The target is an NlpC/P60 domain-containing protein from Vibrionaceae.

Target sequence: MTGCESPTSAENRPDHSSYHETNRPTTLAPSGSDLDTSKSLALFAYFEEWEGTPYRYGGASKRGIDCSAFTQQAFLAVYEHSLPRTTRQQIKTGDKISLATADHGDLIFFKTGSTRYHVGIYIGEKQFMHASSSKGVTISRVDNPYWSARVIDVRRYPLQ

Starting binder sequence: DDDDSDDDRIELIRRIVDLLIDLLERLIDSVDPEDRREYKRRLNFYKDYAEEIDDARDLVKLLRIIFKGIQKVLRAMARRRRQ

This is the structural model for those sequences.
């Protein structure tokens, strides 16, 4: 399945409105709303409290945390959204979307071994937050050759 | 009017945020080049948030985040001196 066949309908875009072509908002911070910006900032604040926490398989504390525990705890604290505990469970939740349309707060899933999965939180600009097995809680780039070759799924959630 | 007092508070916090962003930008030049790129990306996030936020609570939150970012750069600089 090659995905990305949804029509990008022009009907959702009021082409005939005005001819102001300033402000093609693109991604970086959330689009427009103070609530969207507030949640994006809250995620960054959460990340700053955890950055550098070492990776530990099965871990869920400042002594060590794994990738799905980090996403689970962040989603609960920042978005009040419950995710299941494991990466394998998380990949079955949310709405599947393409990487090309990933946006702030989407989960990105990677296959890092024949039976090993990894997960992070996309934050725009081809970056994601995660508990890295080598670096602990950090920000990495999706377009890094290691990560880009391993993307298998992207999931969107109704976030508050 | 109470709204004028809140606007003054927001403007003060913006000035502090701008000063901390300027400080962080100068400090980033003193870290290892491979780390510098990552810190610059974070600095760009802070700049974008500073432009879009118009609420005092969120500006204070951003201020705290930037201050922690400065602390991390200072720690990285201290480790470099020991080498």
């Amino acid at each position: 399945m090659t995905g990305c066949e949804s029509p990008t309908s022009a009907e959702n875009r009021p082409d005939h409105s005005s001819y102001h072509e300033t402000n093609r908002p693109t991604t970086l911070a959330p689009s427009g709303s103070d609530l969207d910006t507030s949640k994006s900032l809250a995620l960054f604040a959460y990340f700053e409290e955890w950055e550098g926490t070492p990776y530990r398989y099965g871990g869920a504390s400042k002594r060590g945390i794994d990738c799905s525990a980090f996403t689970q705890q962040a989603f609960l604290a920042v978005y009040e959204h419950s995710l299941p505990r494991t990466t394998r469970q998380q990949i079955k939740t949310g709405d599947k979307i393409s990487l090309a349309t990933a946006d702030h707060g989407d989960l990105i899933f990677f296959k890092t071994g024949s039976t090993r999965y990894h997960v992070g939180i996309y934050i725009g600009e081809k970056q994601f937050m995660h508990a890295s097995s080598s670096k602990g809680v950090t920000i990495s780039r999706v377009d890094n050759p290691y990560w880009s070759a391993r993307v298998i799924d992207v999931r969107r959630y109704p976030l508050q | 009017d109470d709204d004028d007092s809140d606007d003054d508070r927001i403007e003060l916090i913006r000035r502090i945020v701008d000063l901390l962003i300027d400080l962080l930008e100068r400090l980033i030049d003193s870290v290892d080049p491979e780390d510098r790129r990552e810190y610059k990306r974070r600095l760009n996030f802070y700049k974008d948030y500073a432009e879009e936020i118009d609420d005092a609570r969120d500006l204070v939150k951003l201020l705290r985040i930037i201050f922690k970012g400065i602390q991390k750069v200072l720690r990285a600089m201290a480790r470099r001196r020991r080498q």

Every structure and binding outcome described here is computed rather than measured.

## Trial 1: R42Y and D48V

In the binder's second helix, Arg42 rests on target Phe47 and forms a salt bridge with Glu51, while Asp48 has no consistent partner. Predicted affinity decreases, and the complex cannot be placed reliably. Losing the salt bridge is a plausible cause, though D48V may contribute.

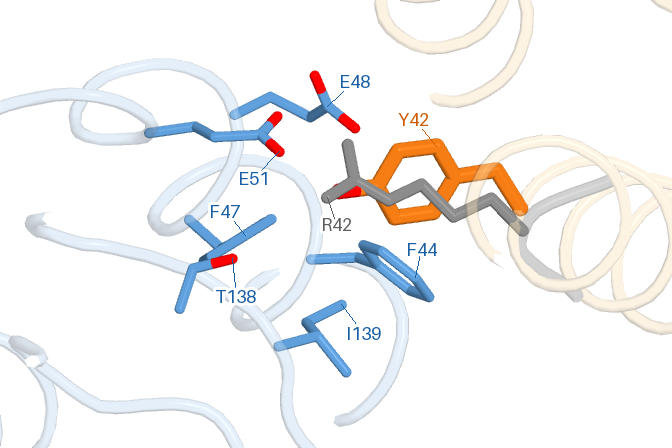
R42Y is overlaid on the earlier pose near target Phe47, Glu48 and Glu51, with the old side chain gray, the new one orange and target residues blue. Throughout, dashed lines are the polar contacts of just the one model drawn; the discussion ignores those that don't recur across predictions.

## Trial 2: E38M and R42Q

Binder Glu38, also in the second helix, lies near the like-charged target Glu51, the partner of binder Arg42. These swaps decrease predicted affinity and leave the pose uncertain. Methionine should relieve the repulsion, but glutamine, like tyrosine, cannot supply the positive charge that position 42 seems to need.

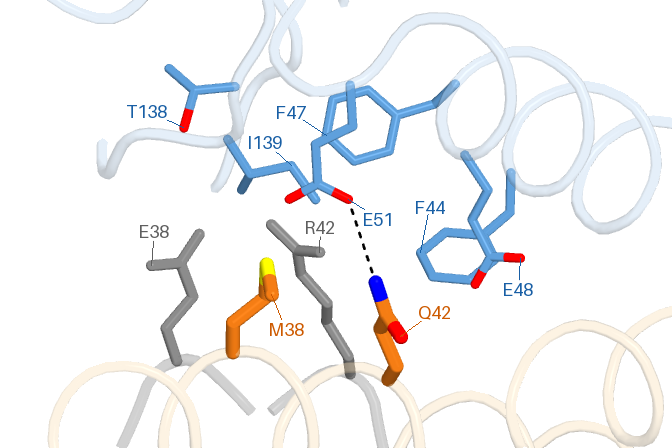
R42Q and E38M are shown with target Phe47, Glu48 and Glu51.

## Trial 3: D54A and K61N

Binder Asp54 sits in a loop near another acid, target Asp34, and Lys61 in the third helix lies against target Leu41. Predicted affinity decreases, with no dependable pose. The shorter asparagine may cover Leu41 less well, outweighing any relief from removing the loop's charge.

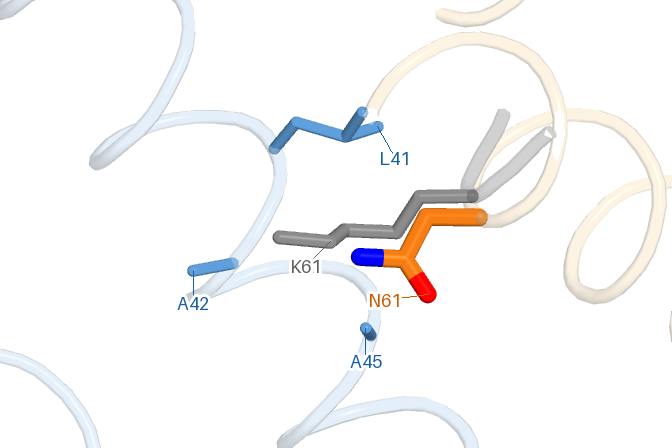
K61N is shown beside target Leu41, Ala42 and Ala45.

## Trial 4: E52H and I65D

Binder Glu52 only grazes target Thr37, whereas Ile65 in the third helix nestles among target Leu41, Phe44, Ala45 and Glu48. The result is a decrease in predicted affinity and an unresolved pose. I65D is the likelier cause, since it puts an acid against a largely nonpolar patch bordered by glutamate.

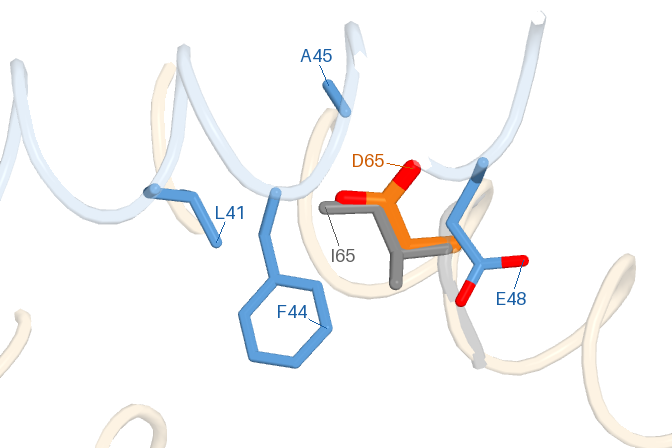
I65D is overlaid on the earlier pose among target Leu41, Phe44, Ala45 and Glu48.

## Trial 5: R41H and D48N

Binder Arg41 leans on target Arg141, and binder Asp48 makes no lasting contact. Predicted affinity is essentially unchanged, so the starting design remains the running best.

In a shifted pose, His41 touches target Tyr19 and hydrogen-bonds to Gln127 and Arg141, while Asn48 brushes Thr26. Binder Ile53 and Asp58 lose their packing on target Thr37 and Ser38, so gains and losses may cancel.

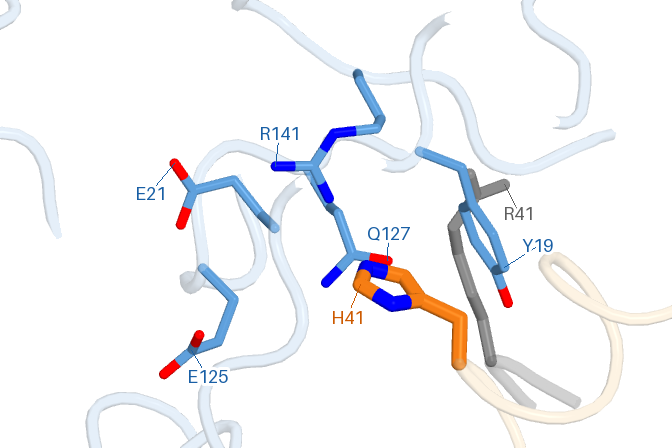
R41H is shown with target Tyr19, Gln127 and Arg141.

## Trial 6: E38L and Y49F

Binder Glu38 faces the negative charge of target Glu51. Binder Tyr49, in the same helix, lies on target Ser40, Leu41 and Phe44 and hydrogen-bonds to Ser40. Predicted affinity increases, and both swaps enter the running best.

Leu38 now rests against Glu51, and Phe49 keeps the ring's packing without the hydrogen bond. The pose shifts, letting binder Arg41 pair with Glu51, while binder Lys68 loses its salt bridge to target Glu49. Relief of repulsion probably helps, but neither swap is tested alone.

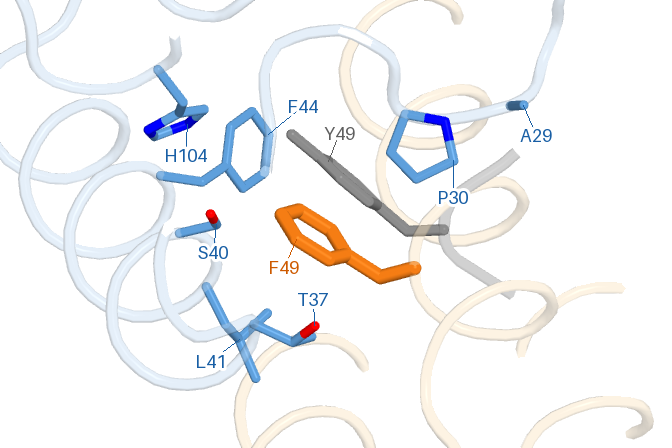
Y49F is shown against target Ser40, Leu41 and Phe44.

## Trial 7: R37E and Y46F

Binder Arg37 has no regular partner, while Tyr46 touches target Phe44 and Glu48 and hydrogen-bonds to the latter. Predicted affinity decreases sharply, and no credible pose emerges. Phenylalanine lacks the hydroxyl for that bond, and the added glutamate may also be unwelcome near this acidic surface.

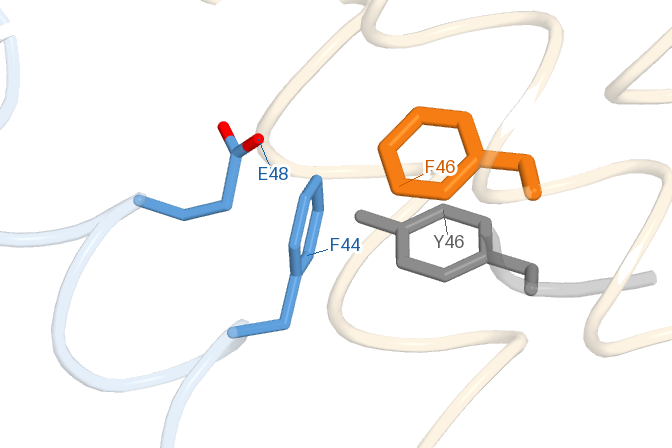
Y46F is shown beside target Phe44 and Glu48.

## Trial 8: F49K and D58L

Binder Phe49 covers target Ser40, Leu41 and Phe44, and Asp58 in the third helix hydrogen-bonds to target Ser38. A large decrease in predicted affinity follows, with the pose undetermined. Lysine brings charge to a greasy patch and leucine cannot accept the serine's hydrogen bond, so either could be responsible.

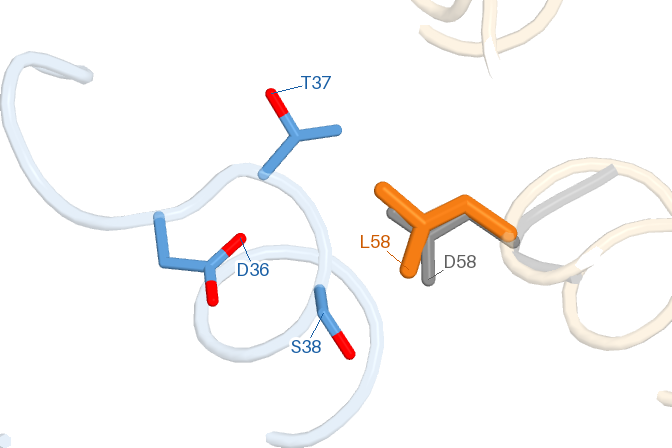
D58L is overlaid on the earlier pose near target Asp36, Thr37 and Ser38.

## Trial 9: R41A and D58Y

Binder Arg41 pairs with target Glu51 and touches Ile139, while binder Asp58 bonds to target Ser38. Predicted affinity decreases steeply, and the placement is unreliable. A bulky tyrosine may be unable to reproduce aspartate's short bond to the serine; the part played by R41A is unclear.

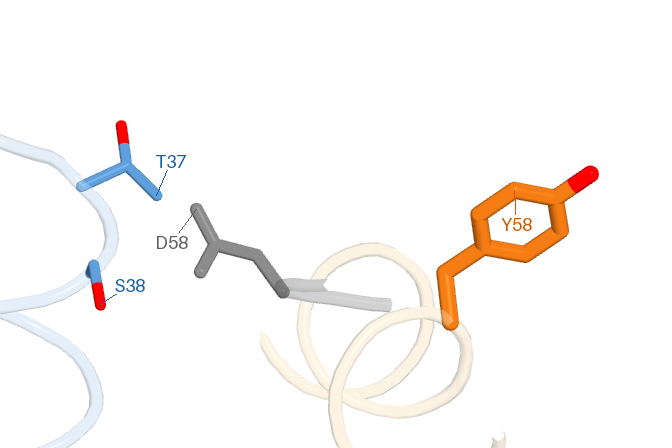
D58Y is overlaid on the earlier pose beside target Thr37 and Ser38.

## Trial 10: R41E and L62A

Binder Arg41 contacts target Glu51 and Ile139, and Leu62 in the third helix sits against target Leu41. The pair greatly decreases predicted affinity and yields no trustworthy pose. Glutamate would probably repel Glu51, and alanine would leave Leu41 less covered.

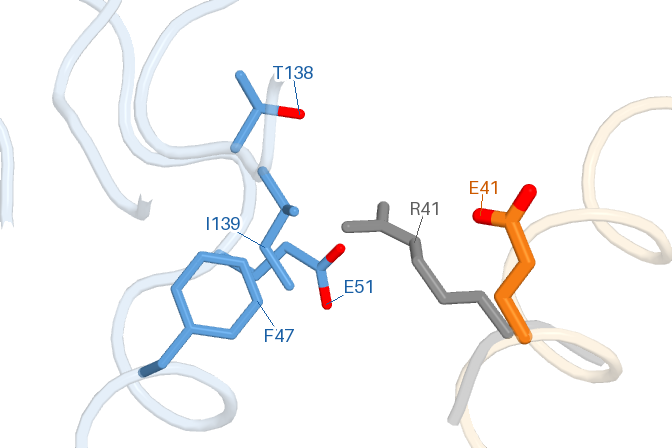
R41E is overlaid on the earlier pose near target Glu51 and Ile139.

## Trial 11: F49W and L62W

Binder Phe49 and Leu62 meet target Leu41 from different helices, with Phe49 also reaching Ser40 and Phe44. Predicted affinity decreases markedly, without a settled pose. Both positions stay hydrophobic, so crowding by the tryptophans is a reasonable explanation.

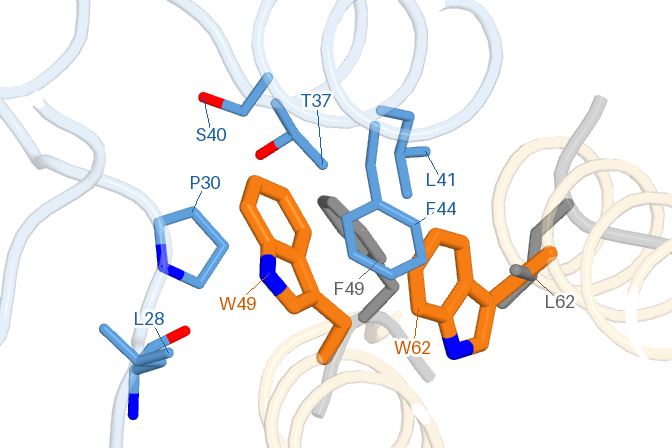
F49W and L62W are shown around target Ser40, Leu41 and Phe44.

## Trial 12: D58Y and I65L

Binder Asp58 bonds to target Ser38, and binder Ile65 lies over target Leu41 and Ala45. There is a large decrease in predicted affinity, and the pose is in doubt. Losing the serine bond may be enough, although leucine's different branching could also spoil the fit.

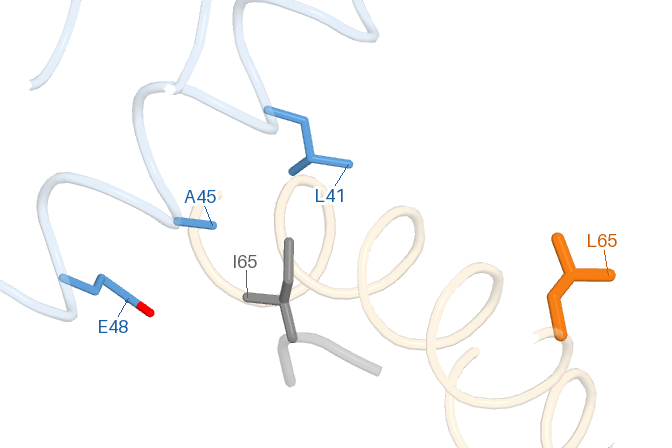
I65L is overlaid on the earlier pose near target Leu41, Ala45 and Glu48.

## Trial 13: R41G and I53L

Binder Arg41 engages target Glu51 and Ile139, while Ile53 in the loop touches target Thr37. Predicted affinity increases, and the running best takes on both swaps.

Leu53 reaches target Leu41 as well as Thr37, and Gly41 merely skims Gln127. The pose shifts, bringing binder Phe45 onto target Gly124 and drawing binder Leu38 away from Glu51. Better burial of Leu41 may explain the gain, though the swaps cannot be separated. Arg41's salt bridge appears dispensable, which points to the accompanying swaps as contributors in trials 9 and 10.

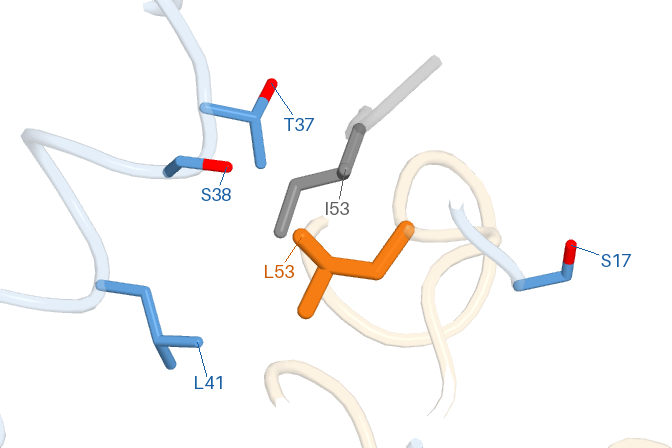
I53L is shown with target Thr37, Ser38 and Leu41.

## Trial 14: L38Y

Binder Leu38 makes only glancing contact with target Gln127, Ile139 and Arg141. This single swap increases predicted affinity and joins the running best.

Tyr38 hydrogen-bonds to target Glu51 and Thr138 and lies against Glu51 and Ile139. Its ring and hydroxyl seem suited to this mixed surface, adding packing and polar bonds without negative charge. Binder Arg37 also moves away from the like-charged target Arg141.

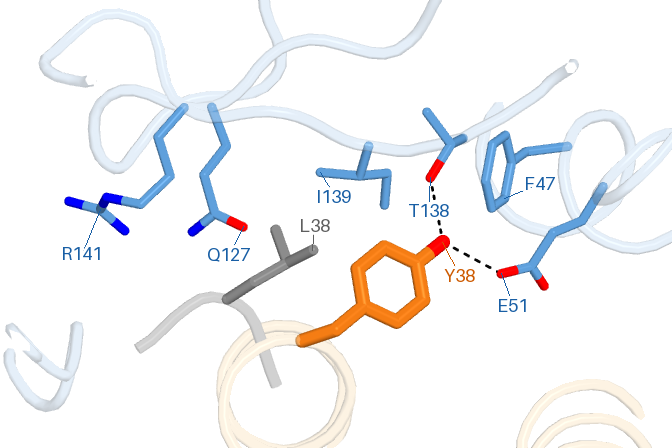
L38Y is shown among target Glu51, Thr138 and Ile139.

## Trial 15: R36Q and I65V

Binder Arg36 has no stable contact, whereas Ile65 fits among target Leu41, Phe44, Ala45 and Glu48. Predicted affinity decreases substantially, leaving no convincing pose. Valine is a carbon smaller and may underfill the site, though an indirect effect of R36Q is possible.

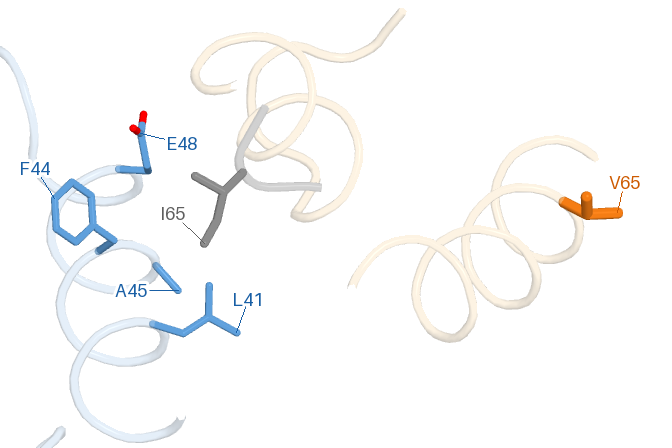
I65V is overlaid on the earlier pose among target Leu41, Phe44, Ala45 and Glu48.

## Trial 16: N44L and D58M

Binder Asn44 has no persistent partner, and Asp58 bonds to target Ser38 while touching Leu41. These swaps decrease predicted affinity by a wide margin, and the pose is uncertain. Methionine would give up the aspartate's hydrogen bond, a plausible common cause in the variants at position 58.

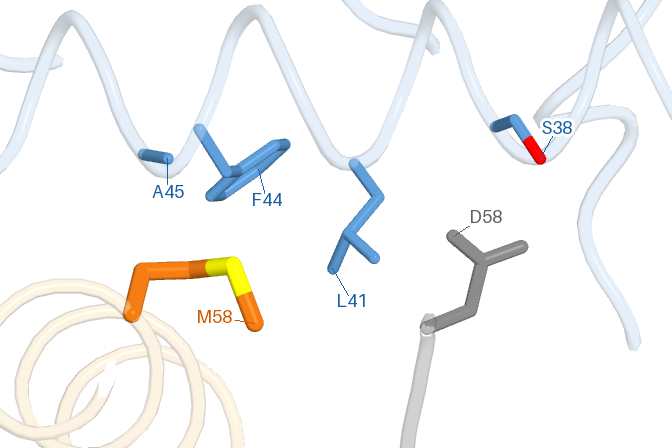
D58M is overlaid on the earlier pose near target Ser38 and Leu41.

## The overall best and what the target favors

The design from trial 14 is the overall best, carrying E38Y, R41G, Y49F and I53L relative to the start. Its predicted affinity is far higher, and its interface is modelled with confidence.

Final binder sequence: DDDDSDDDRIELIRRIVDLLIDLLERLIDSVDPEDRRYYKGRLNFYKDFAEELDDARDLVKLLRIIFKGIQKVLRAMARRRRQ

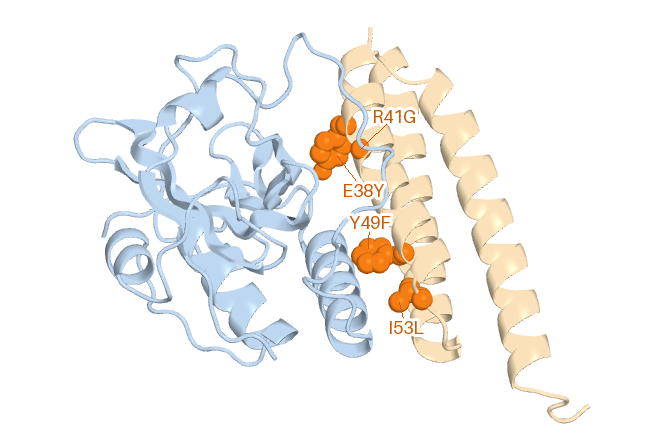
The final complex shows the target in pale blue, the binder in pale orange and the side chains that differ from the start as orange spheres.

The predictions favor close hydrophobic cover of target Leu41 and Phe44, supplied by binder Phe45, Phe49, Leu53, Leu62, Ile65 and the hydrocarbon stem of Lys61. Size and shape seem to matter: designs with charge or tryptophan at 49, alanine or tryptophan at 62, or aspartate, leucine or valine at 65 all have lower predicted affinity.

Target Glu48, Glu49 and Glu51 favor positive charges and hydrogen-bond donors, provided by binder Arg42, Lys68, Lys72, Tyr38 and Tyr46. Acids facing this patch are best avoided, and position 41 needs no large side chain. Binder acids fit elsewhere, with Asp58 bonding to target Ser38 and Glu34 pairing with target Lys135.

Only L38Y is tested alone, so the other preferences are inferred from paired swaps and modelled contacts. On that evidence, the predictions favor tyrosine at 38 and keeping Arg42, Tyr46, Asp58 and Ile65.